The target was a bacterial YCII-related domain-containing protein.

Target sequence: MKFLVSVIDSQTRSPHTPQEIKAIDDFNDKLSAHGQRIFAGGLDSPASAIVFDNRNGANKSSEGPFISSDEFFSGFWIIEAESMEIAKELAAEGSRSCNRKVELRPLLG

Starting nanobody (VHH), numbered sequentially along the chain: QVQLVESGGGLVQAGDSLRLSCAASGLTLSDYIMGWFRQAPGREREFVASIQWSDGTTYGTDSVKGRFAISRDNAKNTMYLQMNSLKPEDTAVYYCAAVRYIPYGNSKWYWGQGTQVTVSS

Predicted structure:
């Protein structure tokens, strides 16, 4: 089963400390050792986002995030886990490692 | 080819000061965070302090806040840790580290050999 673990940040918290960086690397190494790390990446600030809306040929775009919020996604993991229970444990560990709120969401398929 | 070389460790009394140095070679430090970690016997290696090389922004763990000061010399590619009001609890091997952070990827870490600091009561 595949899951998206999204990292949530706020305007008052960034960048990562060296302690957090090391914990993230140790977590990534652990995921990889168990075949559980598919991909991970960081996201630039919401100010760097661009929204494209071509529903029904609308041909619209705008700068900034699709929703204005004090919290936003700053990074993510795509993980492979045998069950939702294992995925919950990995998400909790990921949250501790990056010292950020995370959202766990199963991928469809 | 990358080397981090610590110096300045030793045996001191509680309340004394020491200054650690870490000389870096083989890196373009402007892309790196440099820092100090320490490891006491039977304990895990723990973060002490760091400096973002490009802008001089520093971080320090709560247990050393106000006692330890990290600094850099760009011309010498050298980081320093000024350790004041040393306590027996500060006894550890101190490691210099350099990291180029890759967000949520695996960052590249380099480590020095370590220098022993022993604080007697």
């Amino acid at each position: 089963m595949k899951f998206l673990v999204s990292v949530i940040d706020s305007q008052t918290r960034s960048p990562h400390t060296p302690q957090e960086i090391k914990a993230i690397d140790d977590f990534n190494d652990k995921l990889s050792a168990h075949g559980q790390r598919i991909f991970a990446g960081g996201l630039d600030s919401p100010a760097s986002a661009i929204v494209f809306d071509n529903r029904n040929g609308a041909n619209k775009s705008s700068e900034g995030p699709f929703i204005s919020s004090d919290e936003f996604f700053s990074g993510f993991w795509i993980i492979e886990a045998e069950s939702m229970e294992i995925a919950k444990e990995l998400a909790a560990e990921g949250s501790r490692s990056c010292n950020r709120k995370v959202e766990l969401r199963p991928l469809l398929g | 080819q990358v080397q981090l070389v610590e110096s300045g460790g030793g045996l001191v009394q509680a309340g004394d000061s020491l200054r650690l140095s870490c000389a870096a070679s083989g890196l373009t430090l402007s892309d790196y965070i440099m820092g100090w970690f320490r490891q006491a016997p039977g304990r895990e290696r723990e973060f002490v302090a760091s400096i973002q090389w490009s802008d001089g922004t520093t971080y320090g763990t709560d247990s050393v806040k106000g006692r330890f000061a990290i600094s850099r010399d760009n011309a010498k590619n050298t980081m320093y840790l000024q350790m004041n009001s040393l306590k027996p609890e500060d006894t550890a091997v101190y490691y210099c580290a350099a990291v180029r952070y890759i967000p949520y990827g695996n960052s590249k870490w380099y480590w020095g050999q370590g220098t022993q600091v022993t604080v007697s009561s």

All structures and effects described here were computed, and none rests on a binding measurement.

## Trial 1: Positions 59, 103 and 104

The Tyr59Leu + Pro103Trp + Tyr104Arg variant was predicted to be far less able to bind than the starting design, which remained the current lead. The binder's Tyr104, in CDR3, had filled a pocket formed by target Val7, His16, Ile24, Gly41, Gly75, Trp77 and Cys98. It had also hydrogen-bonded to His16 and, through its backbone, to Asn28 and Arg37. Beside it, Pro103 had made a backbone hydrogen bond with target Gly42, while Tyr59 in CDR2 only grazed the target. The variant could not be placed reliably. Disturbing the largely nonpolar pocket was a plausible cause, although the swaps could not be separated.

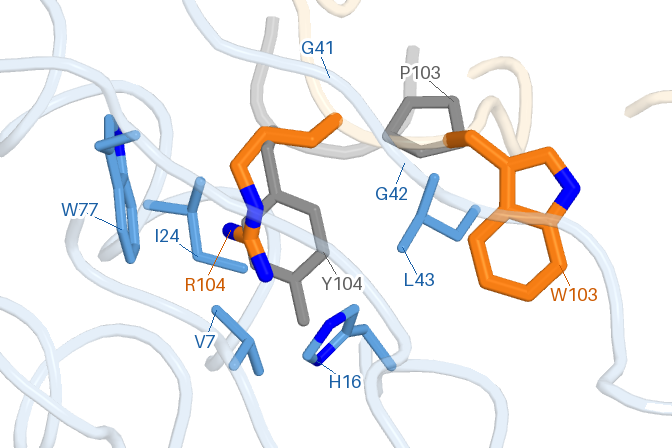
Tyr104Arg and Pro103Trp near target Val7, His16, Ile24 and Trp77, with old side chains in gray, new ones in orange and target residues in blue. Only one of the repeated predictions is pictured each time, with dashes for its possible hydrogen bonds; some don't hold up in repeat predictions, and the text doesn't count them.

## Trial 2: Positions 33, 104 and 105

Following Ile33Tyr + Tyr104Ser + Gly105Ala, the binder was expected to bind much more weakly than the current lead. Ile33 in CDR1 had been marginal to the interface, and the backbone of Gly105 had hydrogen-bonded to target Asn28. No dependable pose emerged. Serine is too small to replace a tyrosine ring, so the pocket was probably left empty.

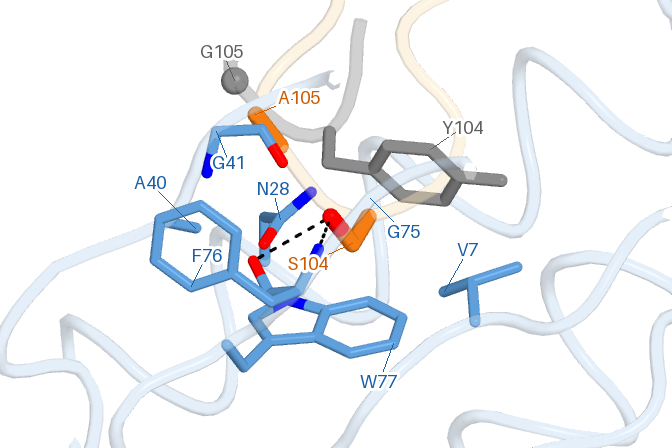
Tyr104Ser and Gly105Ala beside target Val7, Asn28, Gly41 and Trp77.

## Trial 3: Positions 103, 104 and 106

The predicted consequence of Pro103Ser + Tyr104Phe + Asn106Asp was weakened binding, and the variant's position on the target was uncertain. Phenylalanine kept the ring but lacked the hydroxyl available for bonding to target His16, and serine removed the rigidity of proline. The binder's Asn106 had hydrogen-bonded to target Asp29, which an aspartate might instead repel. Any of these could have contributed.

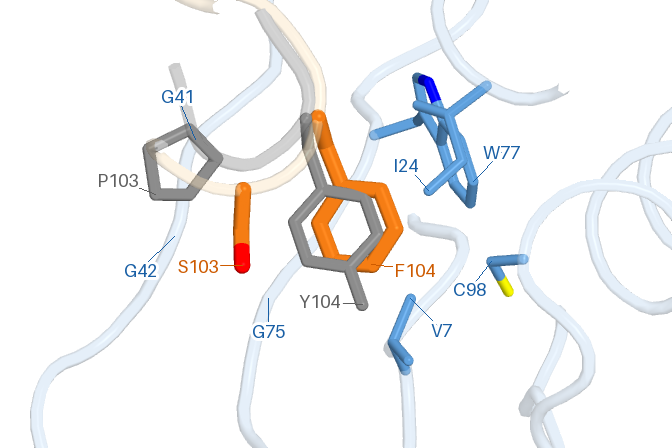
Tyr104Phe and Pro103Ser with target Val7, Ile24, Gly42 and Trp77.

## Trial 4: Positions 59 and 105

The modelled interface of Tyr59Leu + Gly105Asn was far better than that of the current lead, and both swaps were carried forward. Leu59 packed against target Thr17, which the tyrosine had only brushed. Where Gly105 had offered a backbone bond to target Asn28, the amide-bearing Asn105 hydrogen-bonded to Arg37 and the backbone of Ala40.

The binder's Phe37 and Trp109 also gained contact with target Pro18, and Val99 with Ile21, although Pro103 lost its bond to Gly42. Closer packing and new polar contacts may have shared in the gain.

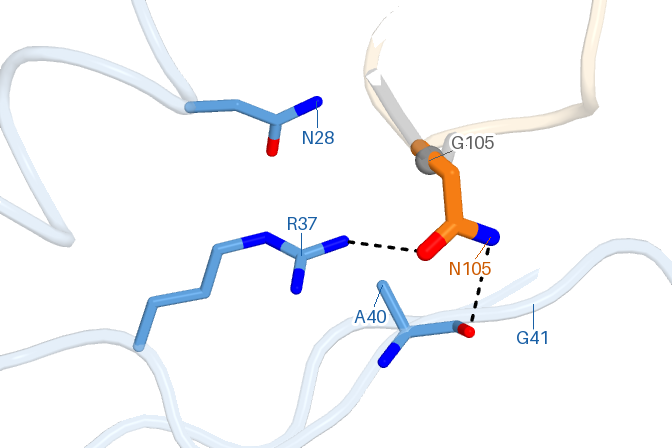
Gly105Asn among target Asn28, Arg37, Ala40 and Gly41.

## Trial 5: Positions 99 and 104

Predicted engagement of the target by the Val99Thr + Tyr104Asp variant fell sharply, and no convincing complex was obtained. In CDR3, threonine put a hydroxyl where Val99 had rested on target Ile21. Aspartate substituted a short, charged group for the ring that still occupied the pocket. Burying that charge, with no other large side chain to fill the space, was probably costly.

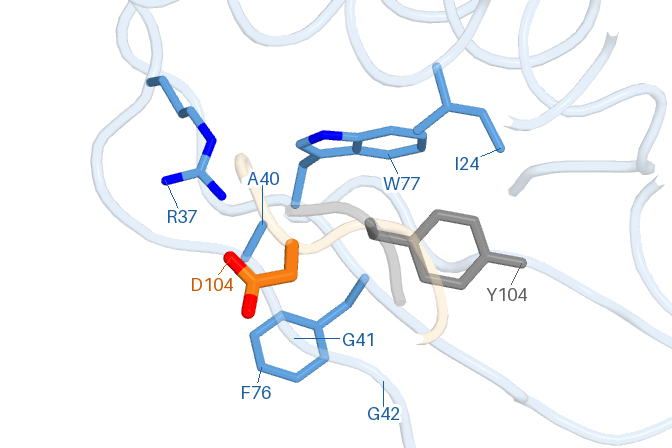
Tyr104Asp near target Ile24, Arg37, Gly41 and Trp77.

## Trial 6: Positions 104 and 109

Set against the current lead, Tyr104Arg + Trp109Gln was computed to be far worse. The binder's Trp109, in CDR3, had covered target Pro18, Ile21 and Lys22 and hydrogen-bonded to Asp25. The variant had no reliable pose, which was consistent with the loss of two aromatic anchors, one from the pocket and one from the adjoining helix.

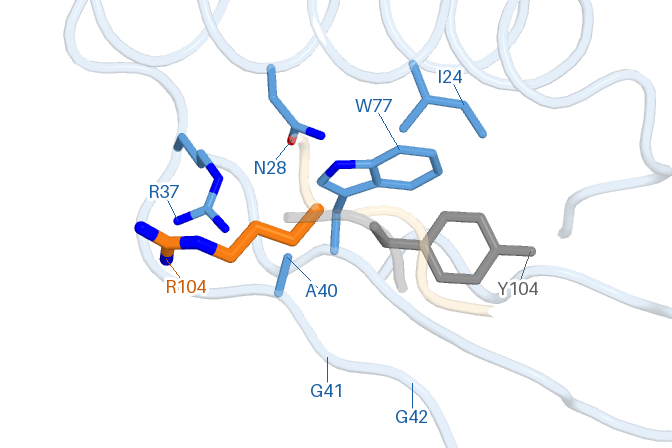
Tyr104Arg with target Ile24, Asn28, Arg37 and Trp77.

## Trial 7: Positions 54, 57 and 103

The Ser54Lys + Thr57Arg + Pro103Trp variant was predicted to bind about as well as the current lead and was not retained. Its pose nevertheless shifted. In CDR2, neither Ser54 nor Thr57 had made steady contact, but their longer replacements reached the target. Lys54 hydrogen-bonded to the backbone of target Leu43, while Arg57 formed a salt bridge with Asp9 and bonded to the backbones of Ser10 and Arg13.

Whereas Pro103 had merely lain against target Gly42, Trp103 entered the pocket. The binder's Tyr104 gave up its contact with Val7 and its bond to His16. One ring had apparently displaced another, so the new contacts may have been partly an exchange for old ones.

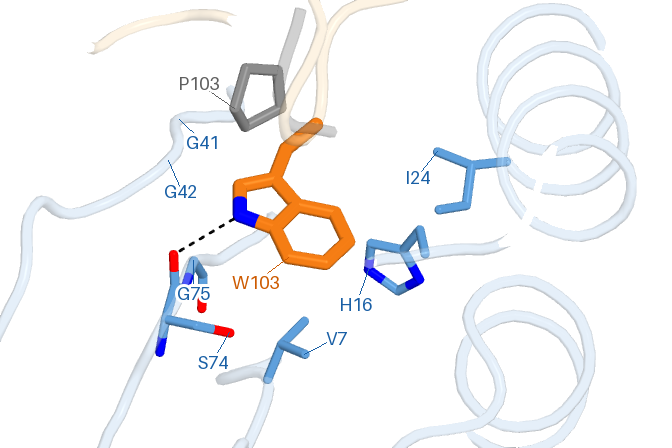
Pro103Trp among target Val7, His16, Ile24, Gly41 and Gly42.

## Trial 8: Positions 105, 107 and 109

After Asn105Asp + Ser107Gly + Trp109Phe, the binder was expected to hold the target much more weakly, and it could not be positioned with confidence. Phenylalanine lacked the ring NH with which Trp109 could bond to target Asp25. Glycine may have loosened the CDR3 backbone at Ser107, which bonded to the same aspartate. Asp105 might have suited target Arg37, but could not donate a side-chain hydrogen bond to the Ala40 backbone as asparagine could.

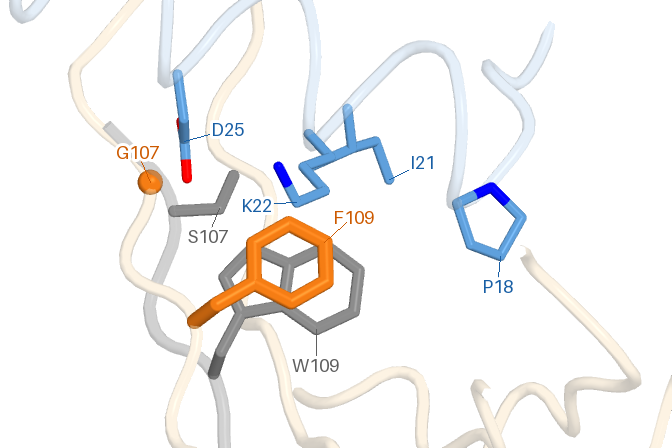
Trp109Phe and Ser107Gly beside target Pro18, Ile21, Lys22 and Asp25.

## Trial 9: Positions 57, 101 and 103

The computed effect of Thr57Arg + Tyr101His + Pro103Trp was stronger binding, and this variant became the current lead. The pose shifted again. Arg57 paired with target Asp9 and bonded to the Ser10 and Arg13 backbones, despite lying near the positively charged Arg100. Trp103 took over the pocket, packing against target Val7, Ile24, Trp77 and Cys98 among others, and left the binder's Tyr104 with only a backbone bond to Arg37.

In CDR3, Tyr101 had touched target His16, Ile21 and Ile24, whereas His101 made no steady contact. The smaller ring may have eased the new arrangement, but this variant also differed from that of trial 7 at position 54, so histidine could not be credited alone.

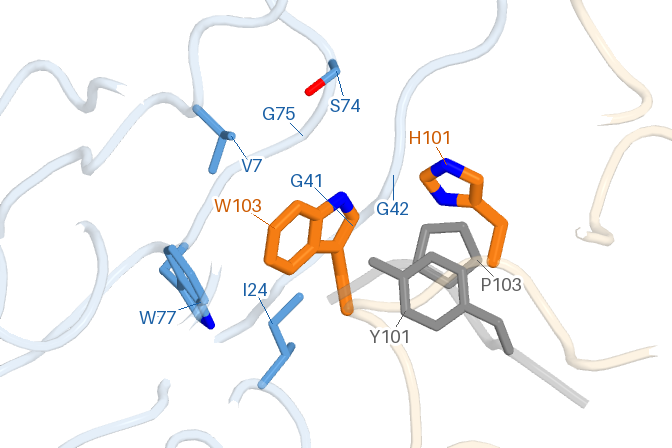
Pro103Trp and Tyr101His with target Val7, Ile24, Gly41 and Trp77.

## Trial 10: Positions 51, 54 and 104

For Ile51Val + Ser54Tyr + Tyr104Asp, the predicted interface was about equal to that of the current lead, which was kept. Position 51 in CDR2 stayed peripheral, Tyr54 packed against target Asp44 and Ser45, and the binder's Ile102 gained a backbone bond with Gly42. Asp104 bonded through its backbone to target Asn28 instead of Arg37. The contrast with trial 5 suggested that position 104 had become permissive once Trp103 occupied the pocket.

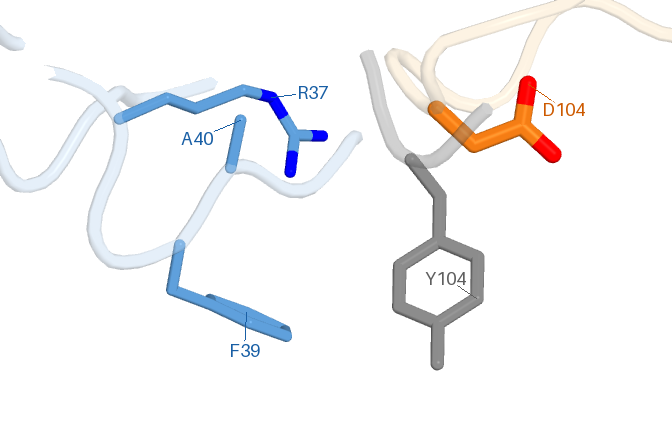
Tyr104Asp beside target Arg37, Phe39 and Ala40.

## Trial 11: Positions 59, 104 and 107

Modelled engagement of the target by Leu59Tyr + Tyr104Arg + Ser107Asp waned. Tyr59 kept leucine's contact with target Ser14 but lost Thr17, and Arg104 made only glancing contacts in place of the backbone bond to Arg37. Ser107 had bonded to target Asp25 through both backbone and side chain. Asp107 kept only the backbone bond and brought two negative charges together, a likely contributor to the decline.

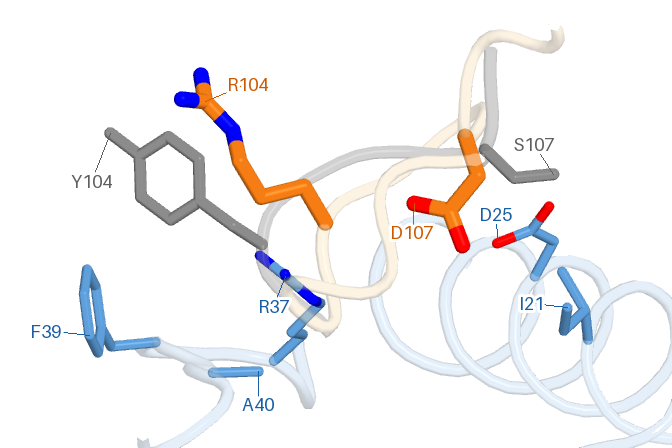
Ser107Asp and Tyr104Arg near target Ile21, Asp25, Arg37 and Phe39.

## Trial 12: Positions 99 and 106

Compared with the current lead, Val99Met + Asn106Lys was predicted to be worse. Met99 still packed against target Ile21, and Lys106 turned the hydrogen bond with Asp29 into a salt bridge. However, the packing of Asn106 against target Asp25 disappeared, as did that of Trp103 against Cys98. The added charge pair apparently did not compensate for a poorer fit.

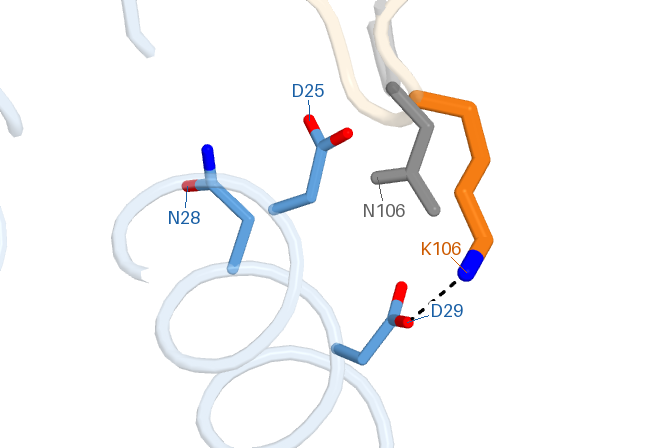
Asn106Lys with target Asp25, Asn28 and Asp29.

## Trial 13: Positions 55 and 59

The Asp55Glu + Leu59Ile variant was expected to be far less able to bind the target. In CDR2, Glu55 lost the aspartate's faint contact with target Ser45, and Ile59 retained Thr17 but not Ser14. The pose shifted, separating the binder's Arg57 from Asp9 and Ser10 and returning Tyr104 to Val7. Two conservative swaps thus seemed enough to unseat CDR2, perhaps because isoleucine branches closer to the backbone than leucine.

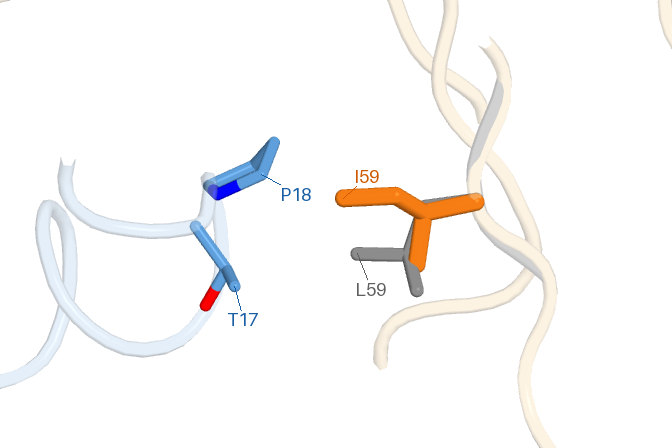
Leu59Ile near target Thr17 and Pro18, with the old binder laid onto the new pose.

## Trial 14: Positions 51, 57 and 99

With Ile51Leu + Arg57Trp + Val99Phe, the binder was predicted to bind much more weakly, and no trustworthy pose was found. Ile51 had scarcely reached the target, but Arg57 had held a polar network that tryptophan could not reproduce, including the salt bridge to target Asp9. Phenylalanine may also have crowded target Ile21 where valine had fitted.

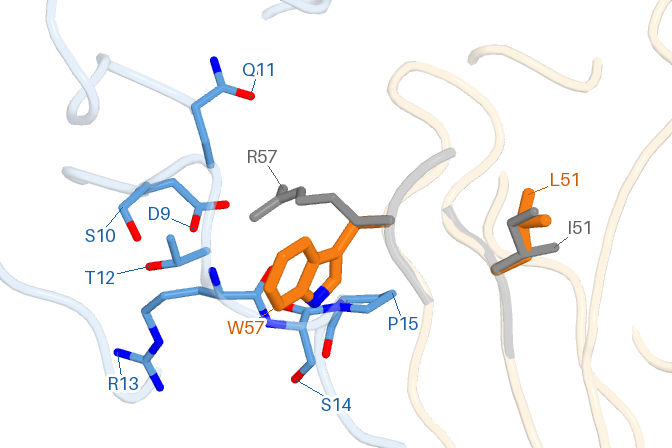
Arg57Trp and Ile51Leu beside target Asp9, Ser10, Arg13 and Pro15, with the variant laid onto the earlier design's pose.

## Trial 15: Positions 59, 99 and 107

The modelled consequence of Leu59Phe + Val99Leu + Ser107Val was greatly weakened binding, again without a reliable placement. Larger side chains replaced those packed against target Ser14, Thr17 and Ile21, and valine removed the hydroxyl that bonded to Asp25. Crowding and the lost bond were both plausible causes.

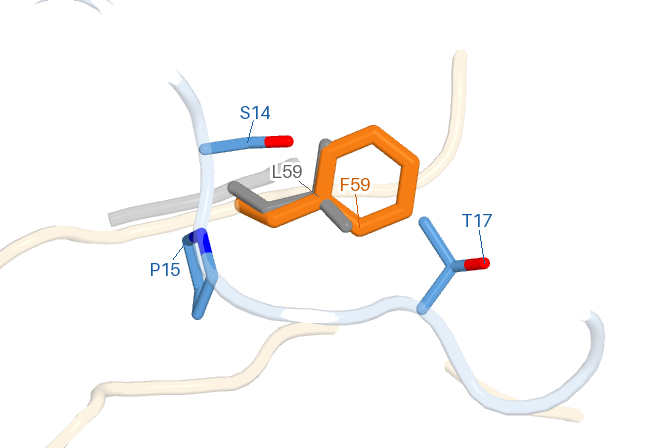
Leu59Phe with target Ser14, Pro15 and Thr17.

## Trial 16: Positions 51, 54 and 104

The predicted interface of Ile51Tyr + Ser54Lys + Tyr104Arg was better than that of the current lead, and all three swaps were kept. Tyr51 made no steady contact. Lys54 hydrogen-bonded to the backbone of target Leu43 and packed against Asp44, which serine had only grazed. Arg104 preserved the backbone bond to target Arg37 and added packing against Phe39. The binder's Ile102 gained a backbone bond with target Gly42, while Trp103 lost contact with Gly75.

Neither the lysine nor the arginine had accompanied an improvement before, so their value probably depended on context. Even the pairing of Trp103 with Arg104 had appeared in trial 1, there without Arg57, His101 or Asn105.

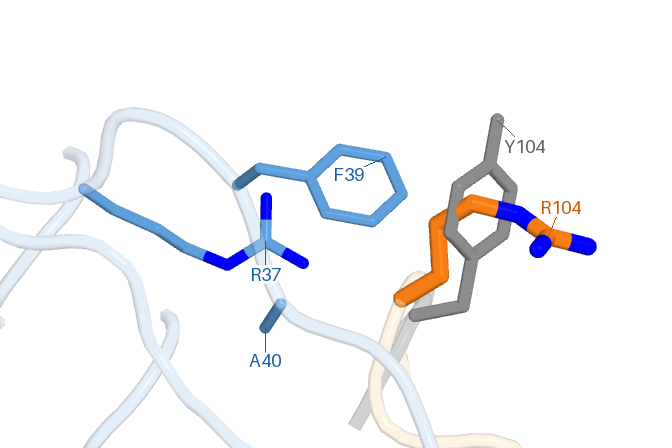
Tyr104Arg beside target Arg37, Phe39 and Ala40.

## The final design and the target's preferences

The variant from trial 16 was the best overall, with a confidently modelled interface and predicted binding far better than at the start. It carried Ile51Tyr + Ser54Lys + Thr57Arg + Tyr59Leu + Tyr101His + Pro103Trp + Tyr104Arg + Gly105Asn.

Final sequence: QVQLVESGGGLVQAGDSLRLSCAASGLTLSDYIMGWFRQAPGREREFVASYQWKDGRTLGTDSVKGRFAISRDNAKNTMYLQMNSLKPEDTAVYYCAAVRHIWRNNSKWYWGQGTQVTVSS

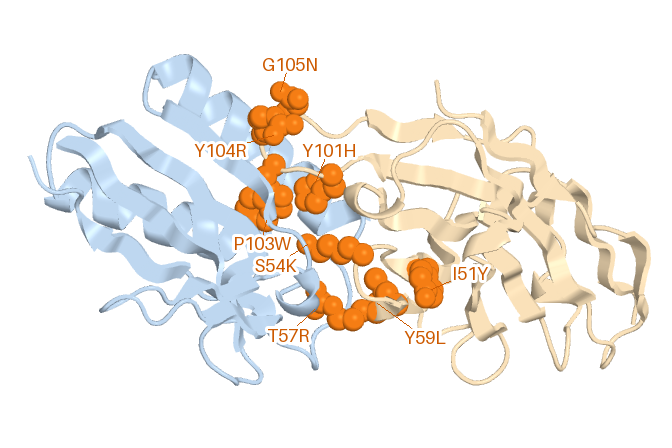
The final complex, with the target in pale blue, the binder in pale orange and side chains differing from the start as orange spheres.

Above all, the predictions favored an aromatic ring in the target pocket lined by Val7, Ile24, Gly41, Trp77 and Cys98. The binder supplied it first through Tyr104 and later through Trp103, supported by backbone bonds to target Asn28, Arg37 and Gly42. Position 104 accepted a charge only after the tryptophan had taken over. Asn105 arrived with the largest gain but made no steady contact in the final model.

In CDR2, the predictions favored arginine at 57 for target Asp9 and the neighboring backbone, leucine at 59 for Ser14 and Thr17, and, less certainly, lysine at 54 for Leu43 and Asp44. Along the target helix, they favored nonpolar packing by the binder's Phe37 and Phe47 on Pro18 and by the compact Val99 and aromatic Trp109 on Ile21, together with neutral hydrogen-bond donors at 106 and 107 for Asp29 and Asp25.

Since every trial combined swaps, these assignments remained inferences. On that basis, the predictions argued against emptying the pocket, removing Arg57 once it was engaged, changing the shape of Leu59, enlarging Val99, or placing acidic side chains opposite the target's Asp25 and Asp29.